Substitutions in a nanobody against a DUF1801 protein

The target is a DUF1801 domain-containing protein from the Terrabacteria group.

Target sequence: MTDQTGKQAVDAYIAAAPKEAQPLLRQLRKTIKAAAPEAEERMSYGMPHYAYKGRLVYFAVFKNHIGFYPAGYANKYPEVRRYLAGAGTLRFPLGEPLPVALIEKLVKTRVGENEAKAGSKDRSVRRSSIGRSGL

Starting nanobody, numbered sequentially rather than by an antibody scheme: DVQLVESGGGLVQAGGSLRLSCAASGFTDEDYIDYWGRQAPGKGREWVSGIFGDTGMKYYADSVKGRFTISRDNAKNTLYLQMNNLKPEDTALYYCARLDLDHNMYMYWGQGTQVTVSS

Every verdict on binding here rests on a predicted interface, so structures and outcomes alike are computed, not measured.

What happens when the starting nanobody, our first parent, takes Y59V+N104S?

Prediction: The variant ranks lower, and the parent stays. In the binder's CDR2, Tyr59 rests against target Gly46, a contact the shorter valine does not keep. In CDR3, serine gives up Asn104's faint touch on target Gly88. Both substitutions withdraw from the target, so neither can be blamed alone.

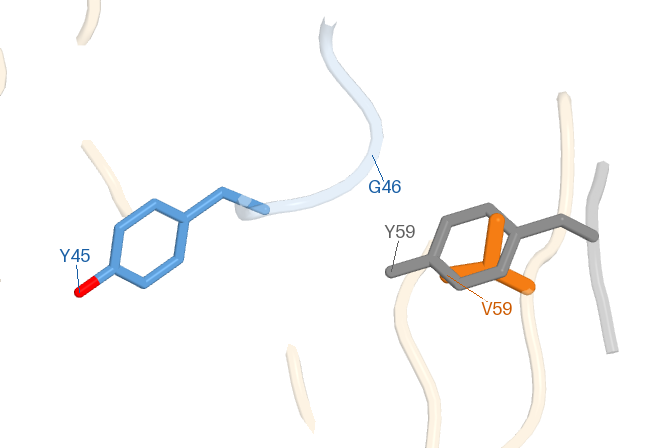
Y59V near target Tyr45 and Gly46, with the old side chain gray, the new one orange and target residues blue. In every panel, a dashed line is a polar contact in that particular model; some don't hold up in repeat predictions, and the text doesn't count them.

How does the CDR3 pair L99M+H103R fare?

Prediction: It outperforms the parent in silico and takes its place. Binder Met99 lies against target Tyr45, as leucine does, and Arg103 grazes target Ala87, as histidine does. With the same partners before and after, the contacts do not explain the gain.

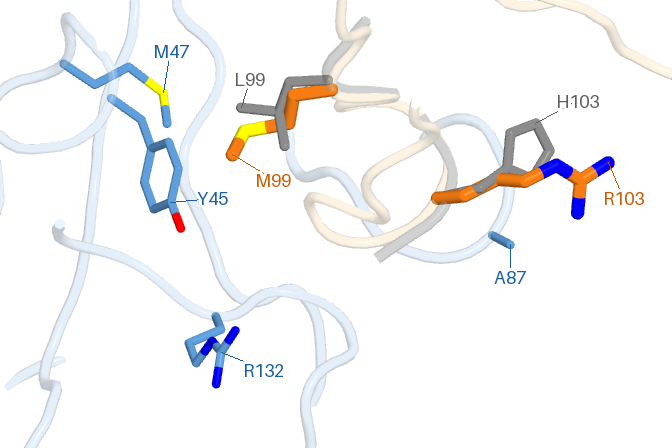
L99M+H103R with target Tyr45, Met47, Ala87 and Arg132.

What if M57R+D102L adds a charge to CDR2 and removes one from CDR3?

Prediction: This is a predicted loss, and the pair is dropped. Binder Met57 nestles among target Tyr13, Ala16, Ala17 and Val61. Arginine keeps Tyr13 and Ala16, adding a hydrogen bond to the Tyr13 backbone, but leaves the rest of this nonpolar patch. Binder position 102 trades a salt bridge to target Arg91 for packing against target Ala85 and Thr89. This variant alone cannot separate the two effects.

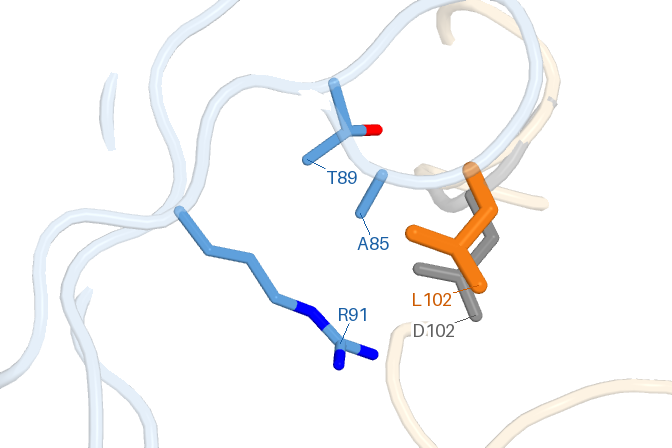
D102L with target Ala85, Thr89 and Arg91.

And what does D102L do by itself?

Prediction: It ranks higher and is carried forward. Binder Leu102 again forgoes the salt bridge and meets target Ala85 and Thr89, while its backbone hydrogen-bonds to target Gly88 as well as Ala87. A close fit along this loop seems worth more than the charge pair. The comparison also points to M57R as the cause of the previous loss.

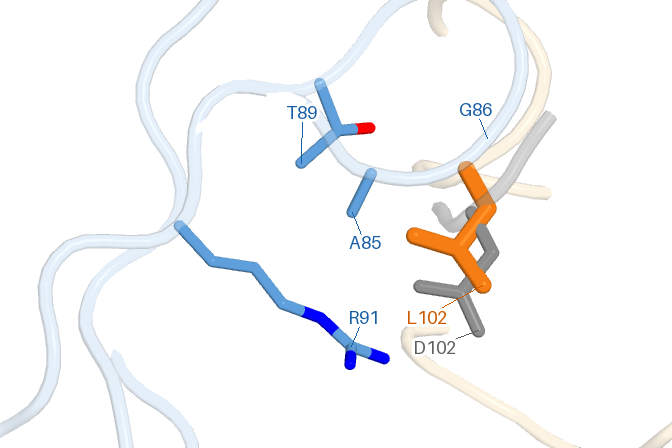
D102L beside target Ala85, Gly86, Thr89 and Arg91.

What comes of D31E, which lengthens an acidic CDR1 side chain by one carbon?

Prediction: The variant ranks far worse and is set aside. Binder Asp31 touches target Phe62, hydrogen-bonds to His65 and forms a salt bridge with Arg91. Glutamate keeps all of this and adds a hydrogen bond to target Tyr69. However, the nanobody moves, losing among other contacts those of its Glu30 with target Arg91 and its Met107 with target Tyr45. The longer acid may fit only by displacing the binder.

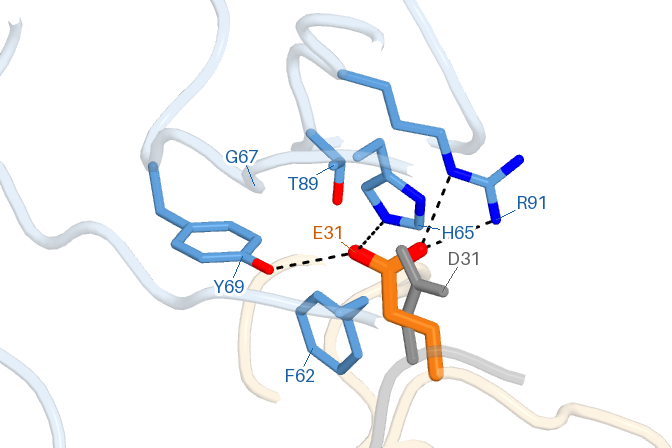
D31E among target Phe62, His65, Tyr69 and Arg91.

Where does M99L, a return to the starting residue in CDR3, leave us?

Prediction: It underperforms in silico, so the parent keeps Met99. Either side chain contacts target Tyr45, but with leucine the nanobody sits differently. Its Asp54 loses a backbone hydrogen bond to target Lys63, and its Leu102 loses one to target Gly88. The cost appears to arise away from the substitution.

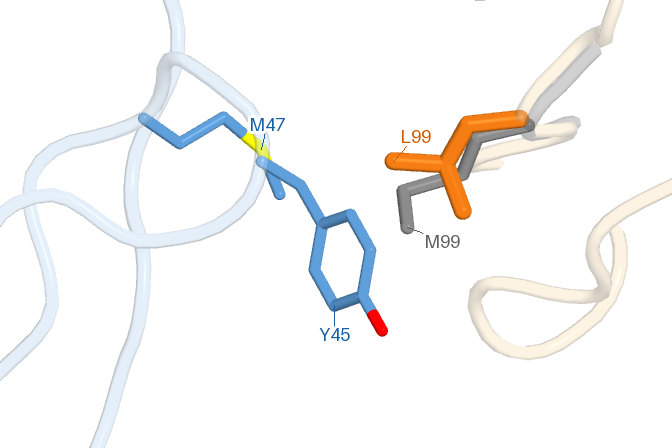
M99L next to target Tyr45 and Met47.

How does the design respond when T55S removes a methyl group from CDR2?

Prediction: The substitution is predicted to diminish binding and is not kept. Binder Thr55 fits against target Pro18, Phe62 and Lys63, whereas serine finds no lasting partner and the binder settles into another position. Since both residues carry a hydroxyl, threonine's methyl group and branched shape probably supply the fit.

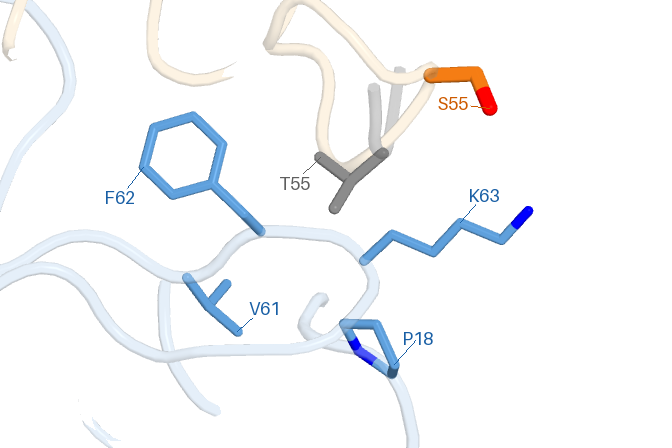
T55S with target Pro18, Val61, Phe62 and Lys63.

What about M57V+Y108T, with a smaller side chain in each of CDR2 and CDR3?

Prediction: A large predicted loss leaves the parent in place. Binder Val57 no longer holds the target patch of Tyr13, Ala16, Ala17 and Val61, Thr108 loses tyrosine's glancing contact with target Gly131 and Arg132, and the nanobody is displaced. Valine is nonpolar but may lack methionine's reach. That makes it the likelier culprit, though the pair does not isolate it.

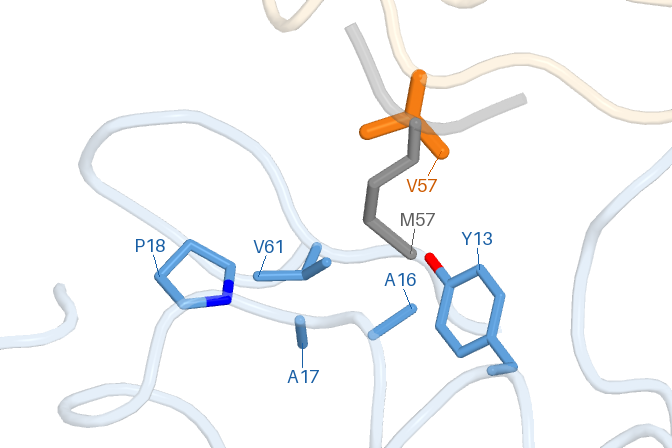
M57V with target Tyr13, Ala16, Ala17 and Val61.

Which way does F52L+Y106P move the ranking?

Prediction: It ranks lower, and the parent is unchanged. In CDR2, binder Phe52 spans target Tyr13, Gly46, Ala60 and Phe62, while leucine here meets only target Val61. In CDR3, proline forfeits Tyr106's contacts with target Ser129 and Gly131, including a hydrogen bond. Binder Leu101 and Leu102 also lose contacts with target Thr89, perhaps because proline constrains their loop. Either substitution could be responsible.

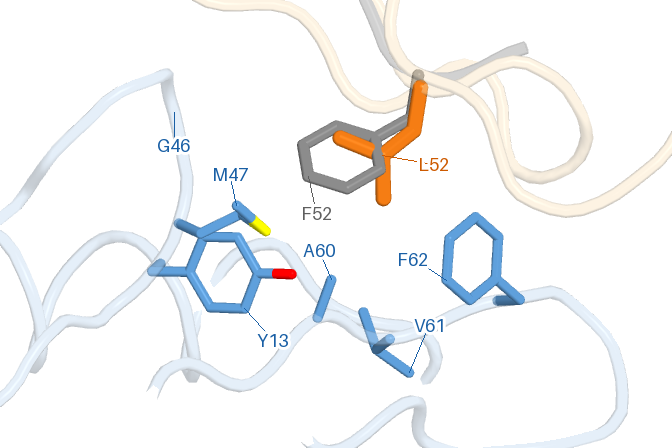
F52L among target Tyr13, Gly46, Ala60, Val61 and Phe62.

What does F52R do at the same CDR2 position?

Prediction: It underperforms by a wide margin in silico and is discarded. The nanobody cannot be placed reliably on the target, so there are no new contacts to read. Binder Phe52 occupies largely nonpolar surroundings, where burying arginine's charge would plausibly be costly.

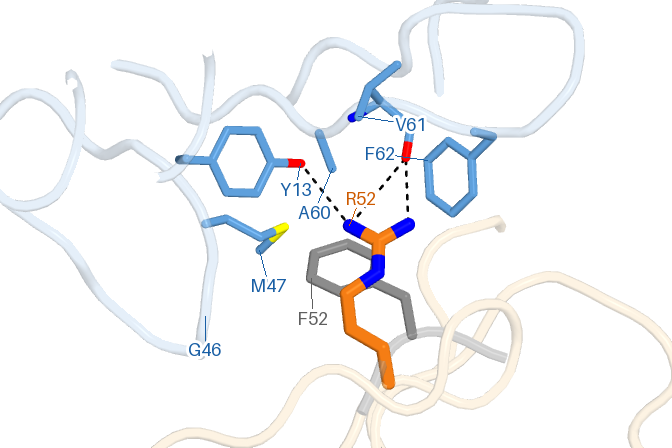
F52R with target Tyr13, Gly46, Ala60 and Phe62.

And if D54E keeps a CDR2 charge but extends its reach?

Prediction: The variant ranks worse, so aspartate stays. Binder Asp54 sits against target Phe62 and Lys63 and hydrogen-bonds to the Lys63 backbone. Glutamate holds none of these contacts, and the interface rearranges. Bonding to a backbone demands precise geometry, which the shorter acid seems to provide.

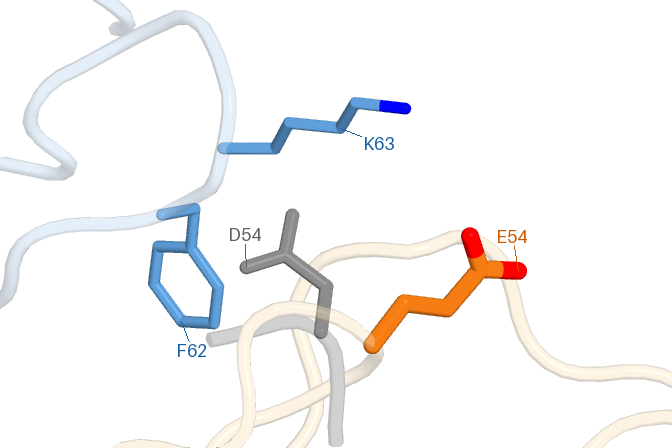
D54E beside target Phe62 and Lys63.

What happens when two familiar substitutions are combined as F52L+M99L?

Prediction: The pair is predicted to boost binding and becomes the parent. Contacts do not explain why: in the repositioned binder, Leu52 retains only target Gly46 of phenylalanine's partners, and Leu99 merely brushes target Tyr45 and Met47. Still, M99L alone ranks below the same parent, so F52L is what helps when position 99 is leucine. Whether it would help alone alongside Met99 is untested.

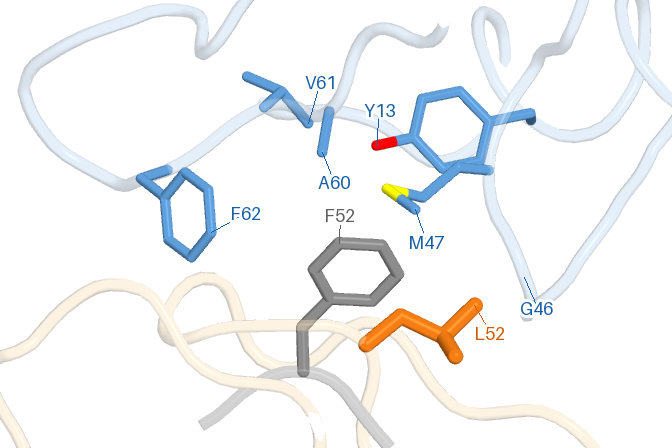
F52L with target Tyr13, Gly46, Met47 and Phe62.

How does N104L, a switch from polar to nonpolar in CDR3, compare?

Prediction: It ranks far lower and is left behind. Binder Asn104 only skims target Ala87, and leucine makes fuller contact there. Meanwhile, target Gly46 exchanges binder Leu52 for Tyr59 as a partner. These modest changes do not account for so large a drop.

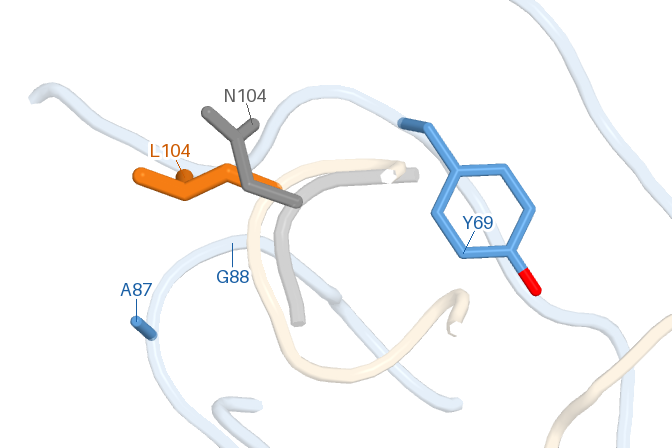
N104L near target Tyr69, Ala87 and Gly88.

What follows when D54G removes a CDR2 side chain altogether?

Prediction: The predicted loss is large, and the parent retains Asp54. Glycine gives up the contacts with target Phe62 and Lys63, including the hydrogen bond to the Lys63 backbone, and may also loosen the loop. Taken with D54E, this suggests that both aspartate's carboxylate and its length matter.

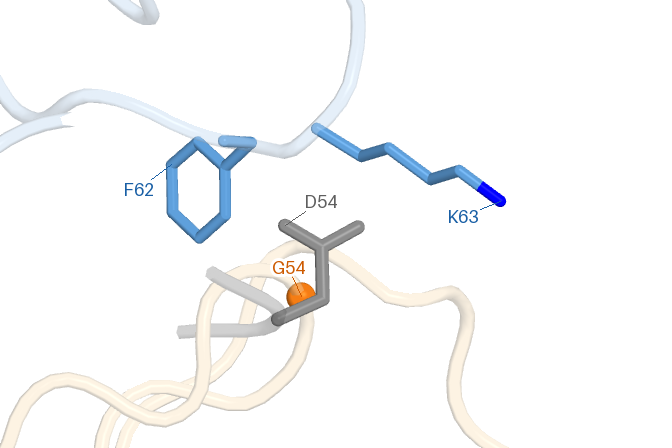
D54G with target Phe62 and Lys63.

What is the effect of placing a hydroxyl in CDR3 with L101T?

Prediction: It is predicted to diminish binding sharply, so leucine remains. Binder Leu101 presses against target Met47 and Phe62. Threonine instead touches and hydrogen-bonds to target Tyr69, while the backbone bond to target Thr89 survives. The new polar contact apparently cannot repay the lost hydrophobic packing.

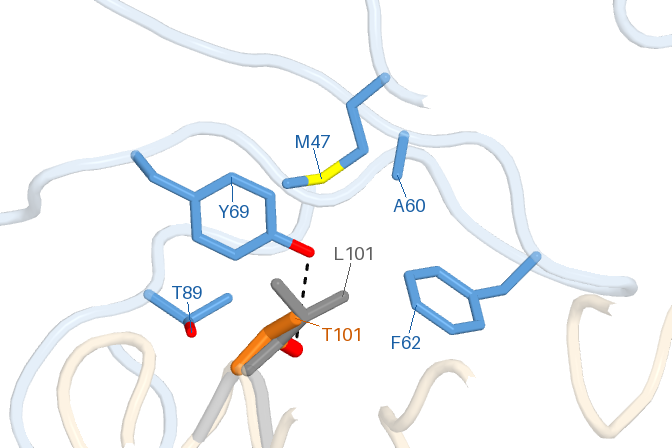
L101T among target Met47, Phe62, Tyr69 and Thr89.

How does the nanobody take D31V+M57Y, across CDR1 and CDR2?

Prediction: This variant ranks far worse and is not adopted. No dependable bound arrangement emerges, so we can reason only from the parent. Valine cannot reproduce binder Asp31's polar bonds to target His65 and Arg91, and a rigid tyrosine may fit poorly where binder Met57 meets target Tyr13 and Val61. Their shares of the loss are unknown.

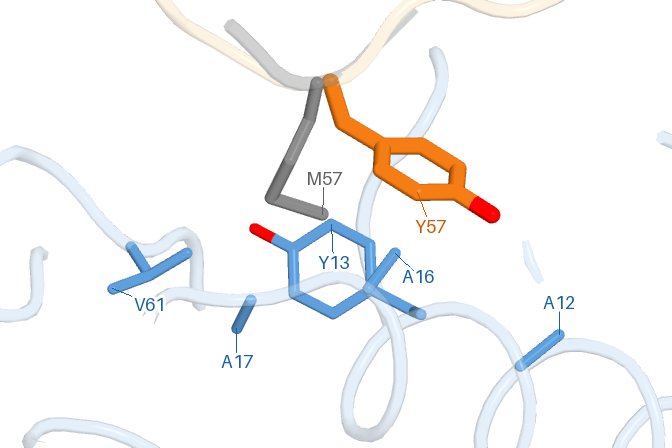
M57Y laid onto the parent's pose, with target Tyr13, Ala16, Ala17 and Val61.

What does Y59I bring, replacing a CDR2 ring with a branched chain?

Prediction: It brings a predicted gain and is kept. In this parent, binder Tyr59 has no persistent partner on the target, and isoleucine only grazes target Gly46, too little to explain the result. The earlier Y59V comes with another substitution and a different parent, so it offers no clean comparison.

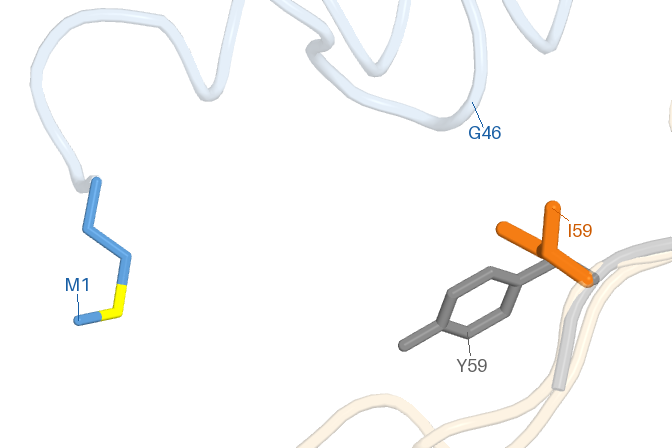
Y59I near target Met1 and Gly46.

This variant is the best overall. It carries F52L+Y59I+D102L+H103R, with position 99 back at leucine, ranks far higher than the start and has a confidently predicted interface.

Final nanobody: DVQLVESGGGLVQAGGSLRLSCAASGFTDEDYIDYWGRQAPGKGREWVSGILGDTGMKIYADSVKGRFTISRDNAKNTLYLQMNNLKPEDTALYYCARLDLLRNMYMYWGQGTQVTVSS

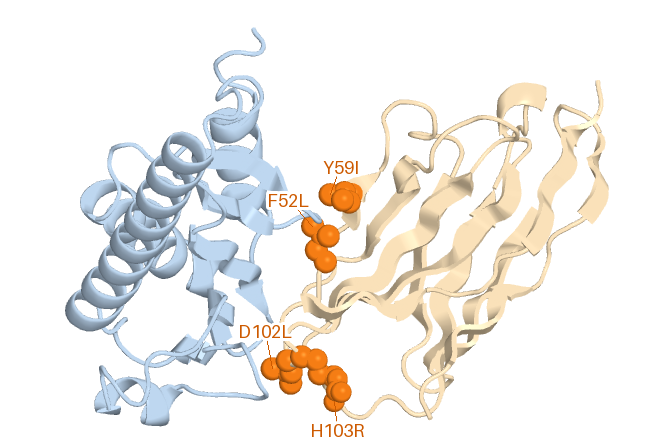
The final complex, with the target pale blue, the binder pale orange and side chains that differ from the start as orange spheres.

So what does this target want from a binder? The predictions favor short acids at binder positions 31 and 54, the first facing target His65 and Arg91, the second the backbone of target Lys63. Around them they favor well-fitted nonpolar surfaces: binder Thr55 against target Pro18 and Phe62, a long, flexible Met57 across target Tyr13, Ala16, Ala17 and Val61, Leu101 against target Met47 and Phe62, and Leu102 along the target loop at Ala85. Binder Ile33, Tyr35, Met105 and Met107 complete the modelled interface around target Tyr45, Met47, Tyr58 and Tyr69, though no variant tests them.

The predictions also favor binder Leu52 paired with Leu99, along with Ile59, for reasons the contacts leave open, while Arg103 is never tested alone. They disfavor arginine at binder position 52 or 57, a longer acid at 31 or 54, glycine at 54, serine at 55, threonine at 101 and leucine at 104. An added contact does not ensure a predicted gain, so each substitution is best judged by how the whole interface responds.